Client: The target is PurS, a subunit of phosphoribosylformylglycinamidine synthase from Actinomycetota. The site spans a helical face and a neighbouring strand, and the binder is a nanobody.

Target sequence: MPTILVEVMPKAELLDPQGKAVSGALTRLGKSEFTDVRIGKRFELTVDGPITDAIRADVQHIADEILSNSVIEDVVAITYPEAE

Starting nanobody: EVQLVESGGGLVQPGGSLRLSCAASGRNADFFIMAWYRQAPGKGRELVAGITYRGRTLYADSVKGRFTISRDNAKNTLYLQMNSLRPEDTAVYYCVAAYDFRMNSGTLRISPYAYWGQGTLVTVSS

The predicted pose of the binder on its target:
């Protein structure tokens, strides 16, 4: 059963407190060459049956409307297992 | 069957302006990503600009500040406003649409199985 990947990140202009905390930890460990860390979500959507163009259009709306909060997040990637 | 039809190309003087349009037709034309690519004679295709369904944009450095990409989702139409045109902008401009993509800071990758238009020629010459 094919799996569709959707990746969501906080908008670049917005504060990412979890990423900032990780970046601070790296600095305290002497790893200051890492100037920023940002954390997002990866969704794995499993489909029962072949992925049609109708499903591809549905996933676009699902990603924008359900998987992300468009006020604070961006959908940064959608990956289909076989792009045929 | 999805079809992409470009229009608006032509001959224009340096410093002039053109607006390209691309009408997407067919079932399920709600593409997450649409983009303009161009191919100058003897060169490979290069990204000009991309835009997501919600309006997030990316521009090639060579056109930033001069070109504006937009889309009208109600009409499934992609636009490229080209201002301050230069002779090096001469190329065939292609409309591209896809459901899958990756857009990072400065980078857009679109599936090789994306839909492509047939192109519209833009010539910038005195």
């Amino acid at each position: 059963m094919p799996t569709i990947l959707v990746e969501v990140m906080p908008k670049a202009e917005l504060l990412d407190p979890q990423g900032k905390a990780v970046s601070g930890a790296l600095t305290r460990l002497g790893k200051s060459e890492f100037t920023d860390v940002r954390i997002g979500k990866r969704f794995e959507l499993t489909v029962d049956g072949p992925i049609t163009d109708a499903i591809r259009a549905d996933v676009q709306h699902i990603a924008d409307e359900i998987l992300s909060n468009s006020v604070i997040e961006d959908v940064v990637a959608i990956t289909y297992p076989e792009a045929e | 069957e999805v079809q992409l039809v470009e229009s608006g190309g032509g001959l224009v003087q340096p410093g002039g302006s053109l607006r390209l349009s691309c009408a997407a037709s067919g079932r399920n034309a709600d593409f997450f990503i649409m983009a303009w690519y161009r191919q100058a004679p003897g060169k490979g295709r290069e990204l000009v600009a991309g835009i997501t369904y919600r309006g997030r944009t990316l521009y090639a450095d060579s056109v930033k500040g001069r070109f504006t990409i937009s889309r009208d989702n109600a009409k499934n139409t992609l636009y490229l406003q080209m201002n301050s045109l230069r002779p090096e902008d001469t190329a065939v401009y292609y409309c591209v649409a896809a459901y899958d993509f990756r857009m990072n800071s400065g980078t857009l990758r679109i599936s090789p199985y994306a839909y492509w238009g047939q192109g519209t020629l833009v010539t910038v010459s005195s």

Consultant: The site includes the target's helical residues D53, R56, A57, Q60 and D64, its strand from D74 to T79, and nearby E7 and Y80. Numbering is sequential along each chain, with no antibody scheme. All structures and binding outcomes here are computed, not measured. Each candidate is compared with the baseline, the best design so far.

Client: The first candidate has Y53L in CDR2 and D100R in CDR3. Y53 rests against the target's Q60 and H61, and D100 against its Y80. How does it fare?

Consultant: It ranks worse, so the start remains the baseline. No reliable pose emerges. Losing the ring or reversing the charge could be responsible.

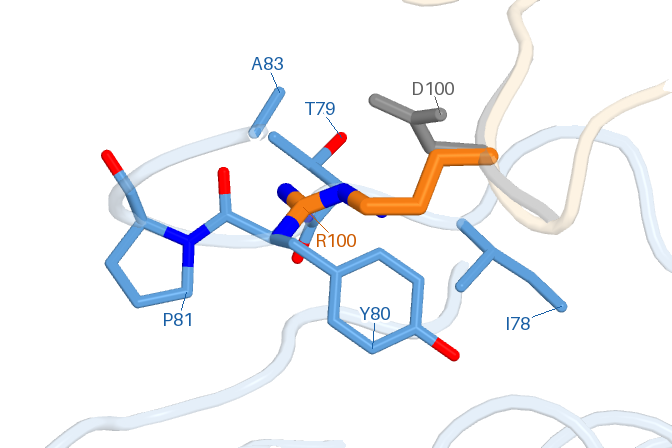
D100R, overlaid on the earlier pose near target T79, Y80 and P81, with the old side chain gray, the new one orange and target residues blue. Each close-up shows one of several predicted models, with close polar atoms joined by dashes; the discussion ignores those that don't recur across predictions.

Client: What about A98D? That CDR3 alanine has no lasting contact with the target.

Consultant: This ranks higher and becomes the baseline. D98 makes no steady contact either, but the binder's D100 gains a hydrogen bond to the backbone of target Y80. The swap may act indirectly, by adjusting how the loop sits.

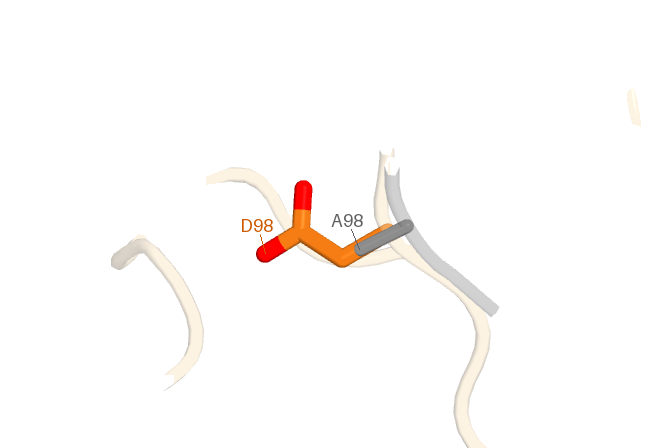
A98D, with no target residue close enough to be drawn.

Client: Next are R54G and R102Y. In CDR2, R54 forms a salt bridge with target D64 and hydrogen bonds with S68 and S70. In CDR3, R102 pairs with target E7 and leans on A77.

Consultant: The candidate ranks far lower and is set aside. Its placement is uncertain. Two salt bridges are removed together, so the cost cannot be assigned to either swap.

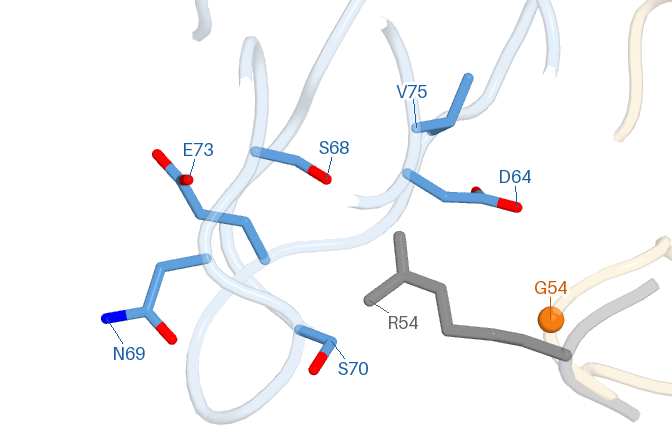
R54G beside target D64, S68 and S70.

Client: And N28D with Y99T? N28 in CDR1 touches target A57, while Y99 in CDR3 lies against target R56, A57 and Y80.

Consultant: That pair ranks far worse, with no dependable pose. Threonine may be too small to cover the surface the ring does, though the new charge at 28 could also contribute.

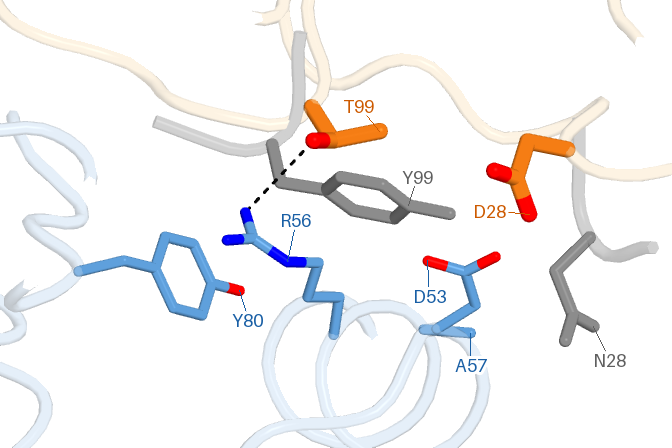
Y99T and N28D near target D53, R56, A57 and Y80.

Client: Take R102I and Y113M, both in CDR3. R102 has its salt bridge to target E7, and Y113 only grazes target E82 and A83.

Consultant: They rank lower, and the baseline stands. The binder cannot be placed with confidence. Isoleucine cannot pair with a glutamate, which is a plausible cause, but the methionine's share is unknown.

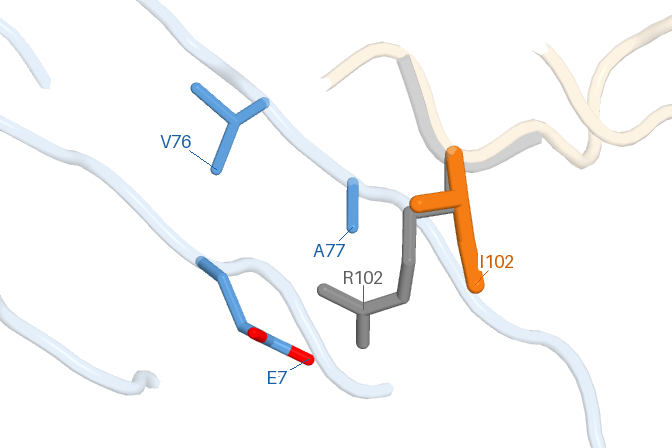
R102I beside target E7, V76 and A77.

Client: How about F31I with Y115R? F31 in CDR1 has no persistent target contact, and Y115 in CDR3 just brushes target D53.

Consultant: This one ranks far worse and yields no trustworthy pose. Such sparse original contacts do not explain the drop.

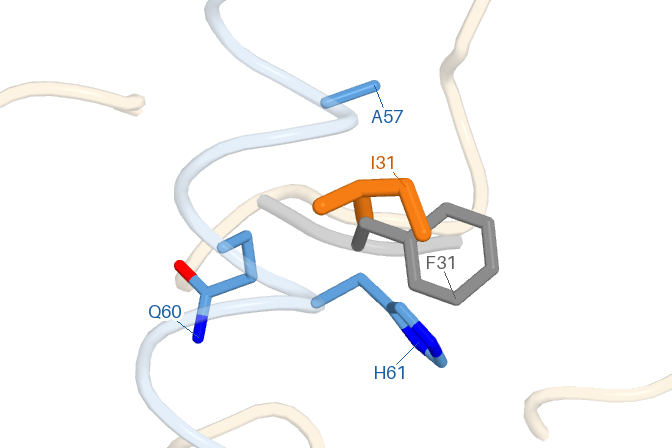
F31I near target A57, Q60 and H61.

Client: What does R102P do alone, replacing the arginine that meets target E7 and A77?

Consultant: It ranks far lower, with no settled placement. Proline removes the charge and also restricts the backbone. That may disturb the binder's flanking F101 and M103, whose backbones hydrogen-bond to target I78 and V76.

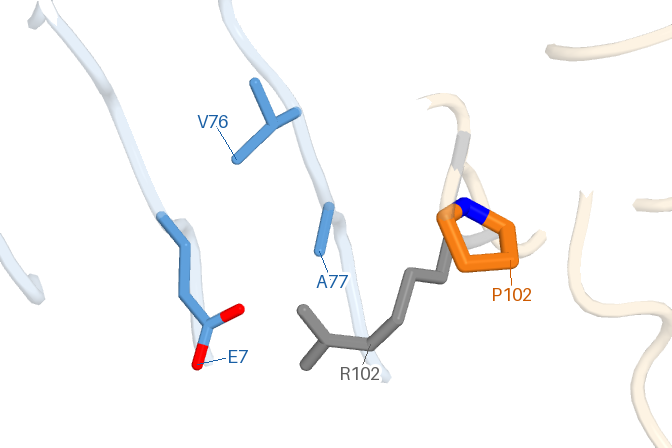
R102P beside target E7, V76 and A77.

Client: Now F31R and R109N. F31 holds no steady contact, and R109 in CDR3 skims target T79.

Consultant: Together they rank far worse. The pose is unresolved, and the contacts offer no clear reason. Both candidates that replace F31 fall, so its ring might support the binder's own loops, but neither isolates it.

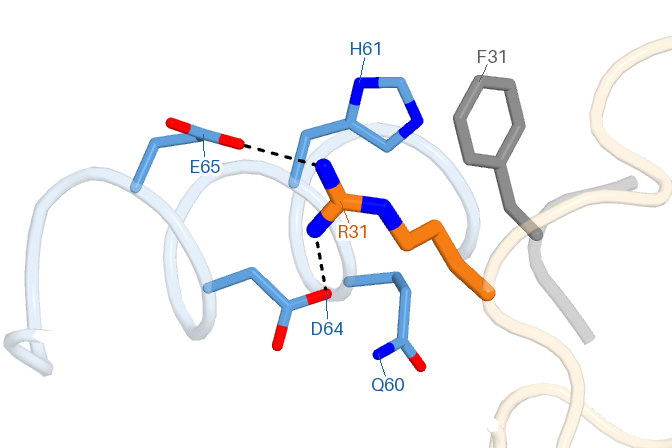
F31R near target Q60, H61, D64 and E65.

Client: Suppose Y53H comes with R54G. Y53 sits against target Q60, and R54 bonds with target D64, S68 and S70.

Consultant: The combination ranks better, and both swaps join A98D in the baseline. H53 hydrogen-bonds to target D64, which G54 hardly reaches. The binder's D30 and F32 gain backbone hydrogen bonds to target Q60, and its R56 now contacts target V76. Smaller side chains may let the loops settle closer. R54 is dispensable in this setting, which casts suspicion on R102Y in the earlier pairing.

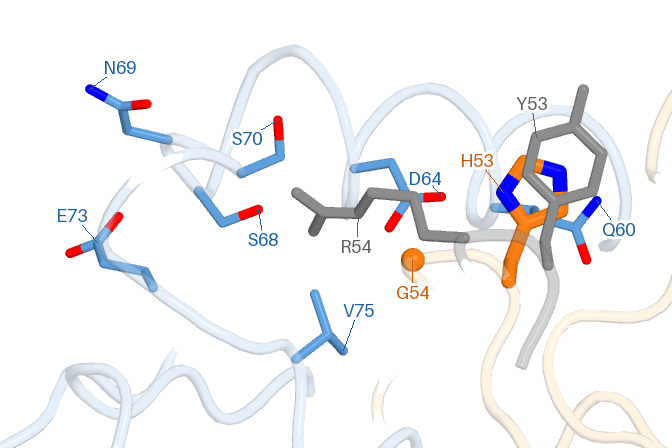
R54G and Y53H near target Q60, D64, S68 and S70.

Client: What about Y99I by itself? The tyrosine now rests on target R56 and Y80.

Consultant: That ranks far lower, without a credible pose. Here the drop belongs to one swap. Being hydrophobic seems insufficient: a short, branched side chain probably cannot replace a flat ring against arginine and tyrosine.

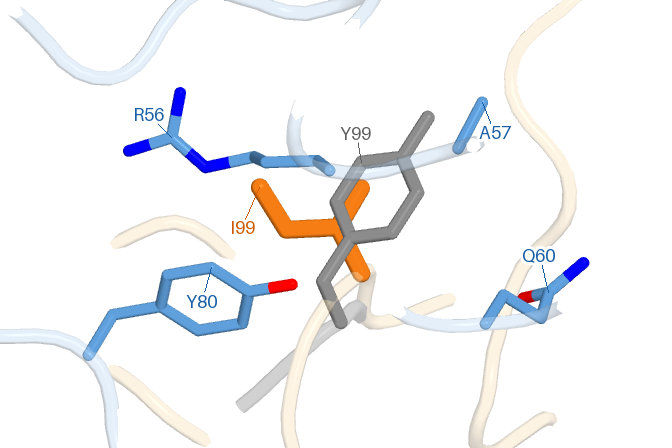
Y99I, overlaid on the earlier pose near target R56, A57, Q60 and Y80.

Client: Consider H53Q and R56K in CDR2. H53 hydrogen-bonds to target D64, while the binder's R56 forms a salt bridge with target D74 and touches V76.

Consultant: The candidate ranks far worse, and its position on the target is unclear. Glutamine can still donate hydrogen bonds and lysine is still positive, so shape or reach probably matters at one or both positions.

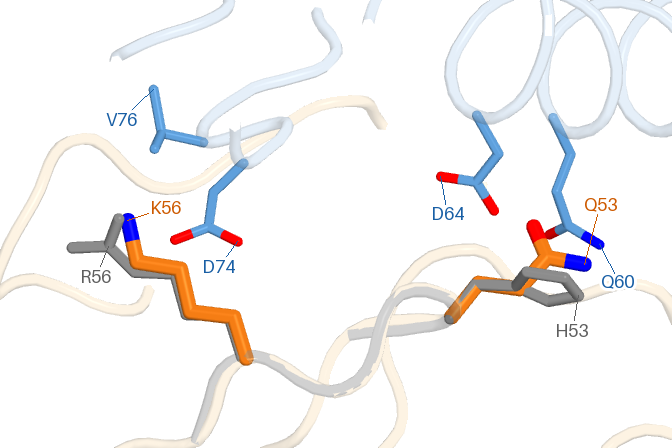
R56K and H53Q, overlaid on the earlier pose near target Q60, D64, D74 and V76.

Client: And G54D with Y99K? G54 is in faint contact with target D64, and Y99 lies against target R56 and Y80.

Consultant: Far lower is where they rank, with no reliable pose to inspect. Either could bring like charges together: the aspartate near target D64, the lysine near target R56. Losing the ring at 99 might also be enough.

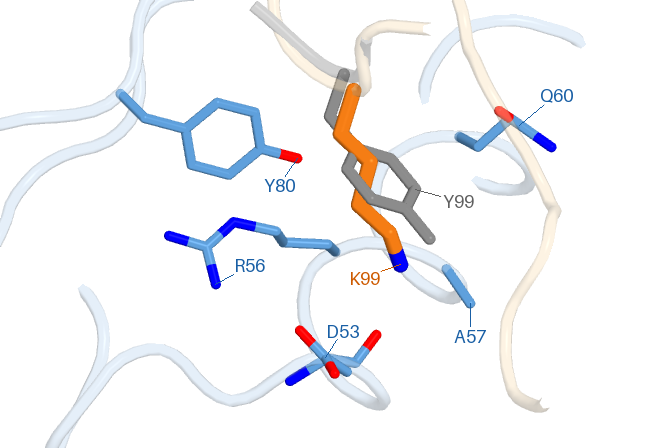
Y99K, overlaid on the earlier pose near target D53, R56, Q60 and Y80.

Client: Next come D30S and G54N. D30 in CDR1 has a backbone hydrogen bond to target Q60, and G54 grazes target D64.

Consultant: These rank far worse. S30 only brushes target Q60, without that bond, and N54 scarcely meets target D64. The binder's F32 also loses contact with target D64, and its R56 with target V76. The close fit seems to loosen, though either swap could cause that.

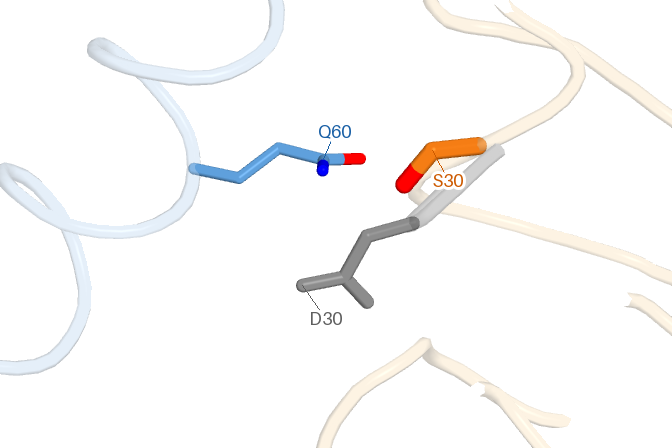
D30S beside target Q60.

Client: What happens with Y113Q? In this baseline, Y113 has no regular partner on the target.

Consultant: It ranks about the same, so the baseline keeps tyrosine. Q113 finds no partner either, suggesting that this ring contributes little to the interface.

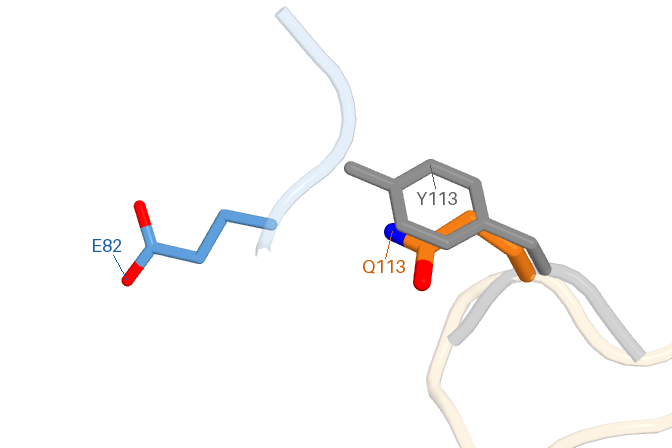
Y113Q near target E82.

Client: Then F32Y with Y99F. F32 in CDR1 nestles among target Q60, D64, V75 and I78, with a backbone hydrogen bond to Q60. Y99 contacts target R56 and Y80.

Consultant: The pair ranks higher, and both are carried forward. Y32 keeps those contacts and adds a hydrogen bond to target D64. F99 keeps its partners and also reaches target Q60. A hydroxyl plausibly suits the carboxylate beside 32, while the ring alone seems sufficient at 99. Neither swap can take the credit separately.

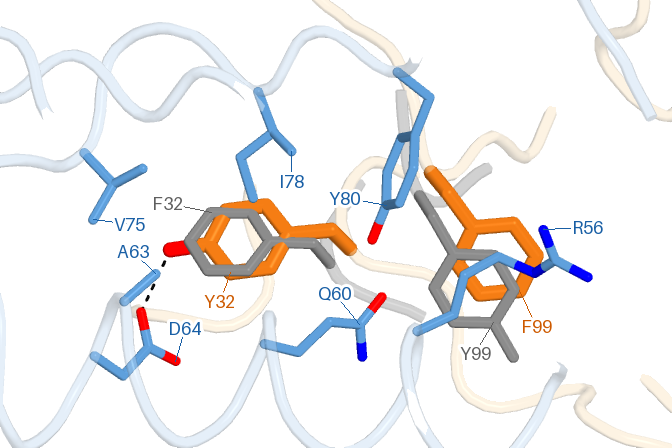
F32Y and Y99F among target R56, Q60, D64, V75, I78 and Y80.

Client: How do M103L and Y113R fare? M103 in CDR3 bonds backbone to backbone with target V76, and Y113 currently touches target A83.

Consultant: They rank better and enter the baseline. L103 preserves the backbone bond, R113 lightly touches target E82, and the binder's F99 loses contact with target Y80. Leucine may suit the strand pairing, or arginine the target's acidic tail, but the contacts do not clearly account for the gain.

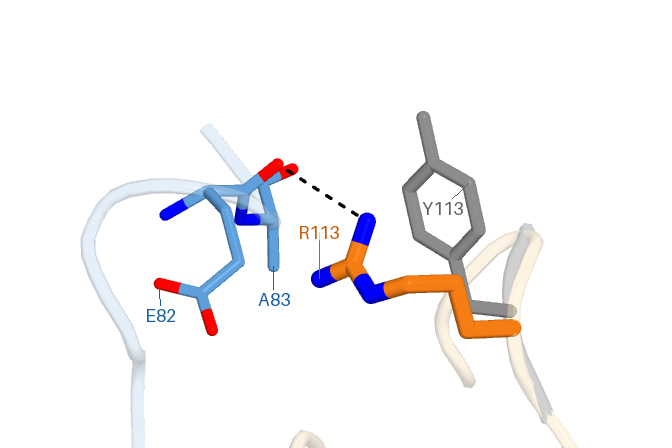
Y113R near target E82 and A83.

Client: What of Y32Q with L103M? Y32 contacts target Q60, D64, V75 and I78, hydrogen-bonding to the first two. L103 has the backbone bond to target V76.

Consultant: This ranks far lower and is dropped. M103 keeps its bond, but Q32 merely rests against target Q60 and I78. The binder's D30 loses its bond to target Q60, while H53 gains one, and N28 trades a bond to target D53 for contact with A57. The missing ring probably unsettles the fit between helix and strand, although restoring methionine may contribute.

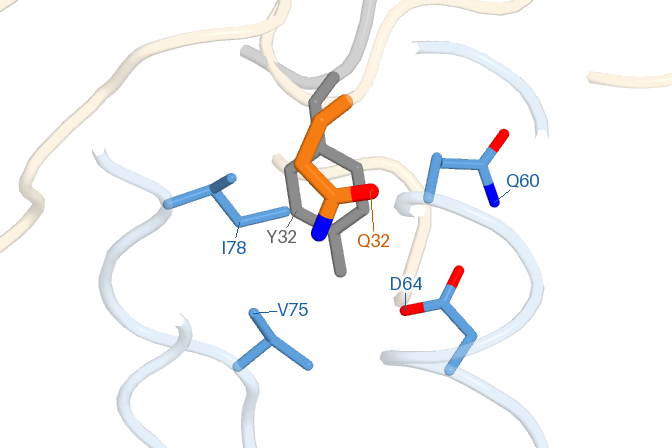
Y32Q among target Q60, D64, V75 and I78.

Client: And F99S with S111F? F99 lies against target R56 and Q60, while S111 in CDR3 has no stable target contact.

Consultant: The candidate ranks far worse, leaving the baseline unchanged. S99 touches target Y80 instead of the helix, and F111 gains no steady contact. This fits the other losses of the ring at 99, though an effect of F111 cannot be excluded.

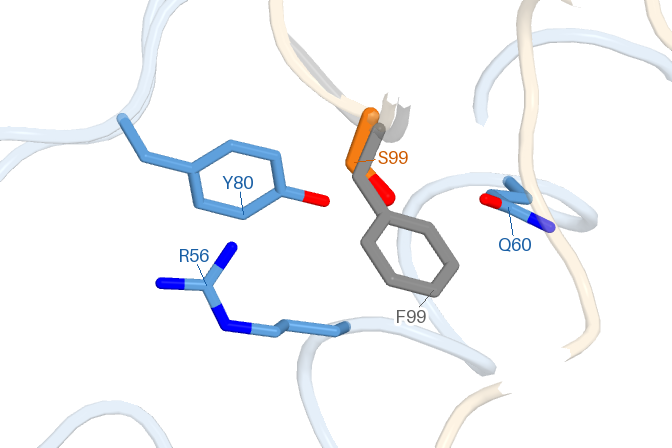
F99S near target R56, Q60 and Y80.

Client: Which design is best overall?

Consultant: The one carrying F32Y, Y53H, R54G, A98D, Y99F, M103L and Y113R. It ranks far higher than the start, and its interface is predicted with confidence.

Its sequence: EVQLVESGGGLVQPGGSLRLSCAASGRNADFYIMAWYRQAPGKGRELVAGITHGGRTLYADSVKGRFTISRDNAKNTLYLQMNSLRPEDTAVYYCVADFDFRLNSGTLRISPRAYWGQGTLVTVSS

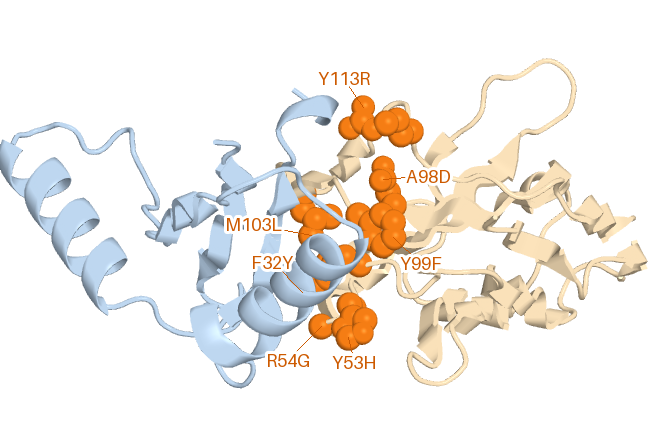
The whole final complex, with the target pale blue, the binder pale orange and side chains that differ from the start as orange spheres.

Client: So what does this target want from a binder?

Consultant: The predictions favor a CDR3 that runs along the target's strand, with F101 and L103 making backbone bonds to target I78 and V76. Between them, an arginine at 102 pairs with target E7. The binder's D100 bonds to the backbone of target Y80, apparently helped by aspartate at 98.

Against the helix, they favor aromatic rings at binder positions 32 and 99: tyrosine at 32 to span helix and strand and bond with target D64, and phenylalanine or tyrosine at 99 against target R56. The binder's N28 and D30 add hydrogen bonds to target D53 and Q60. In CDR2, the preferred arrangement is histidine at 53 facing target D64, glycine at 54, and arginine at 56 paired with target D74. Position 113 is more tolerant.

They disfavor non-aromatic residues at 99 and proline at 102. With less certainty, because those swaps come in pairs, they also argue against other replacements of R102, removing the rings at 31 or 32, and disturbing D30 or that CDR2 arrangement.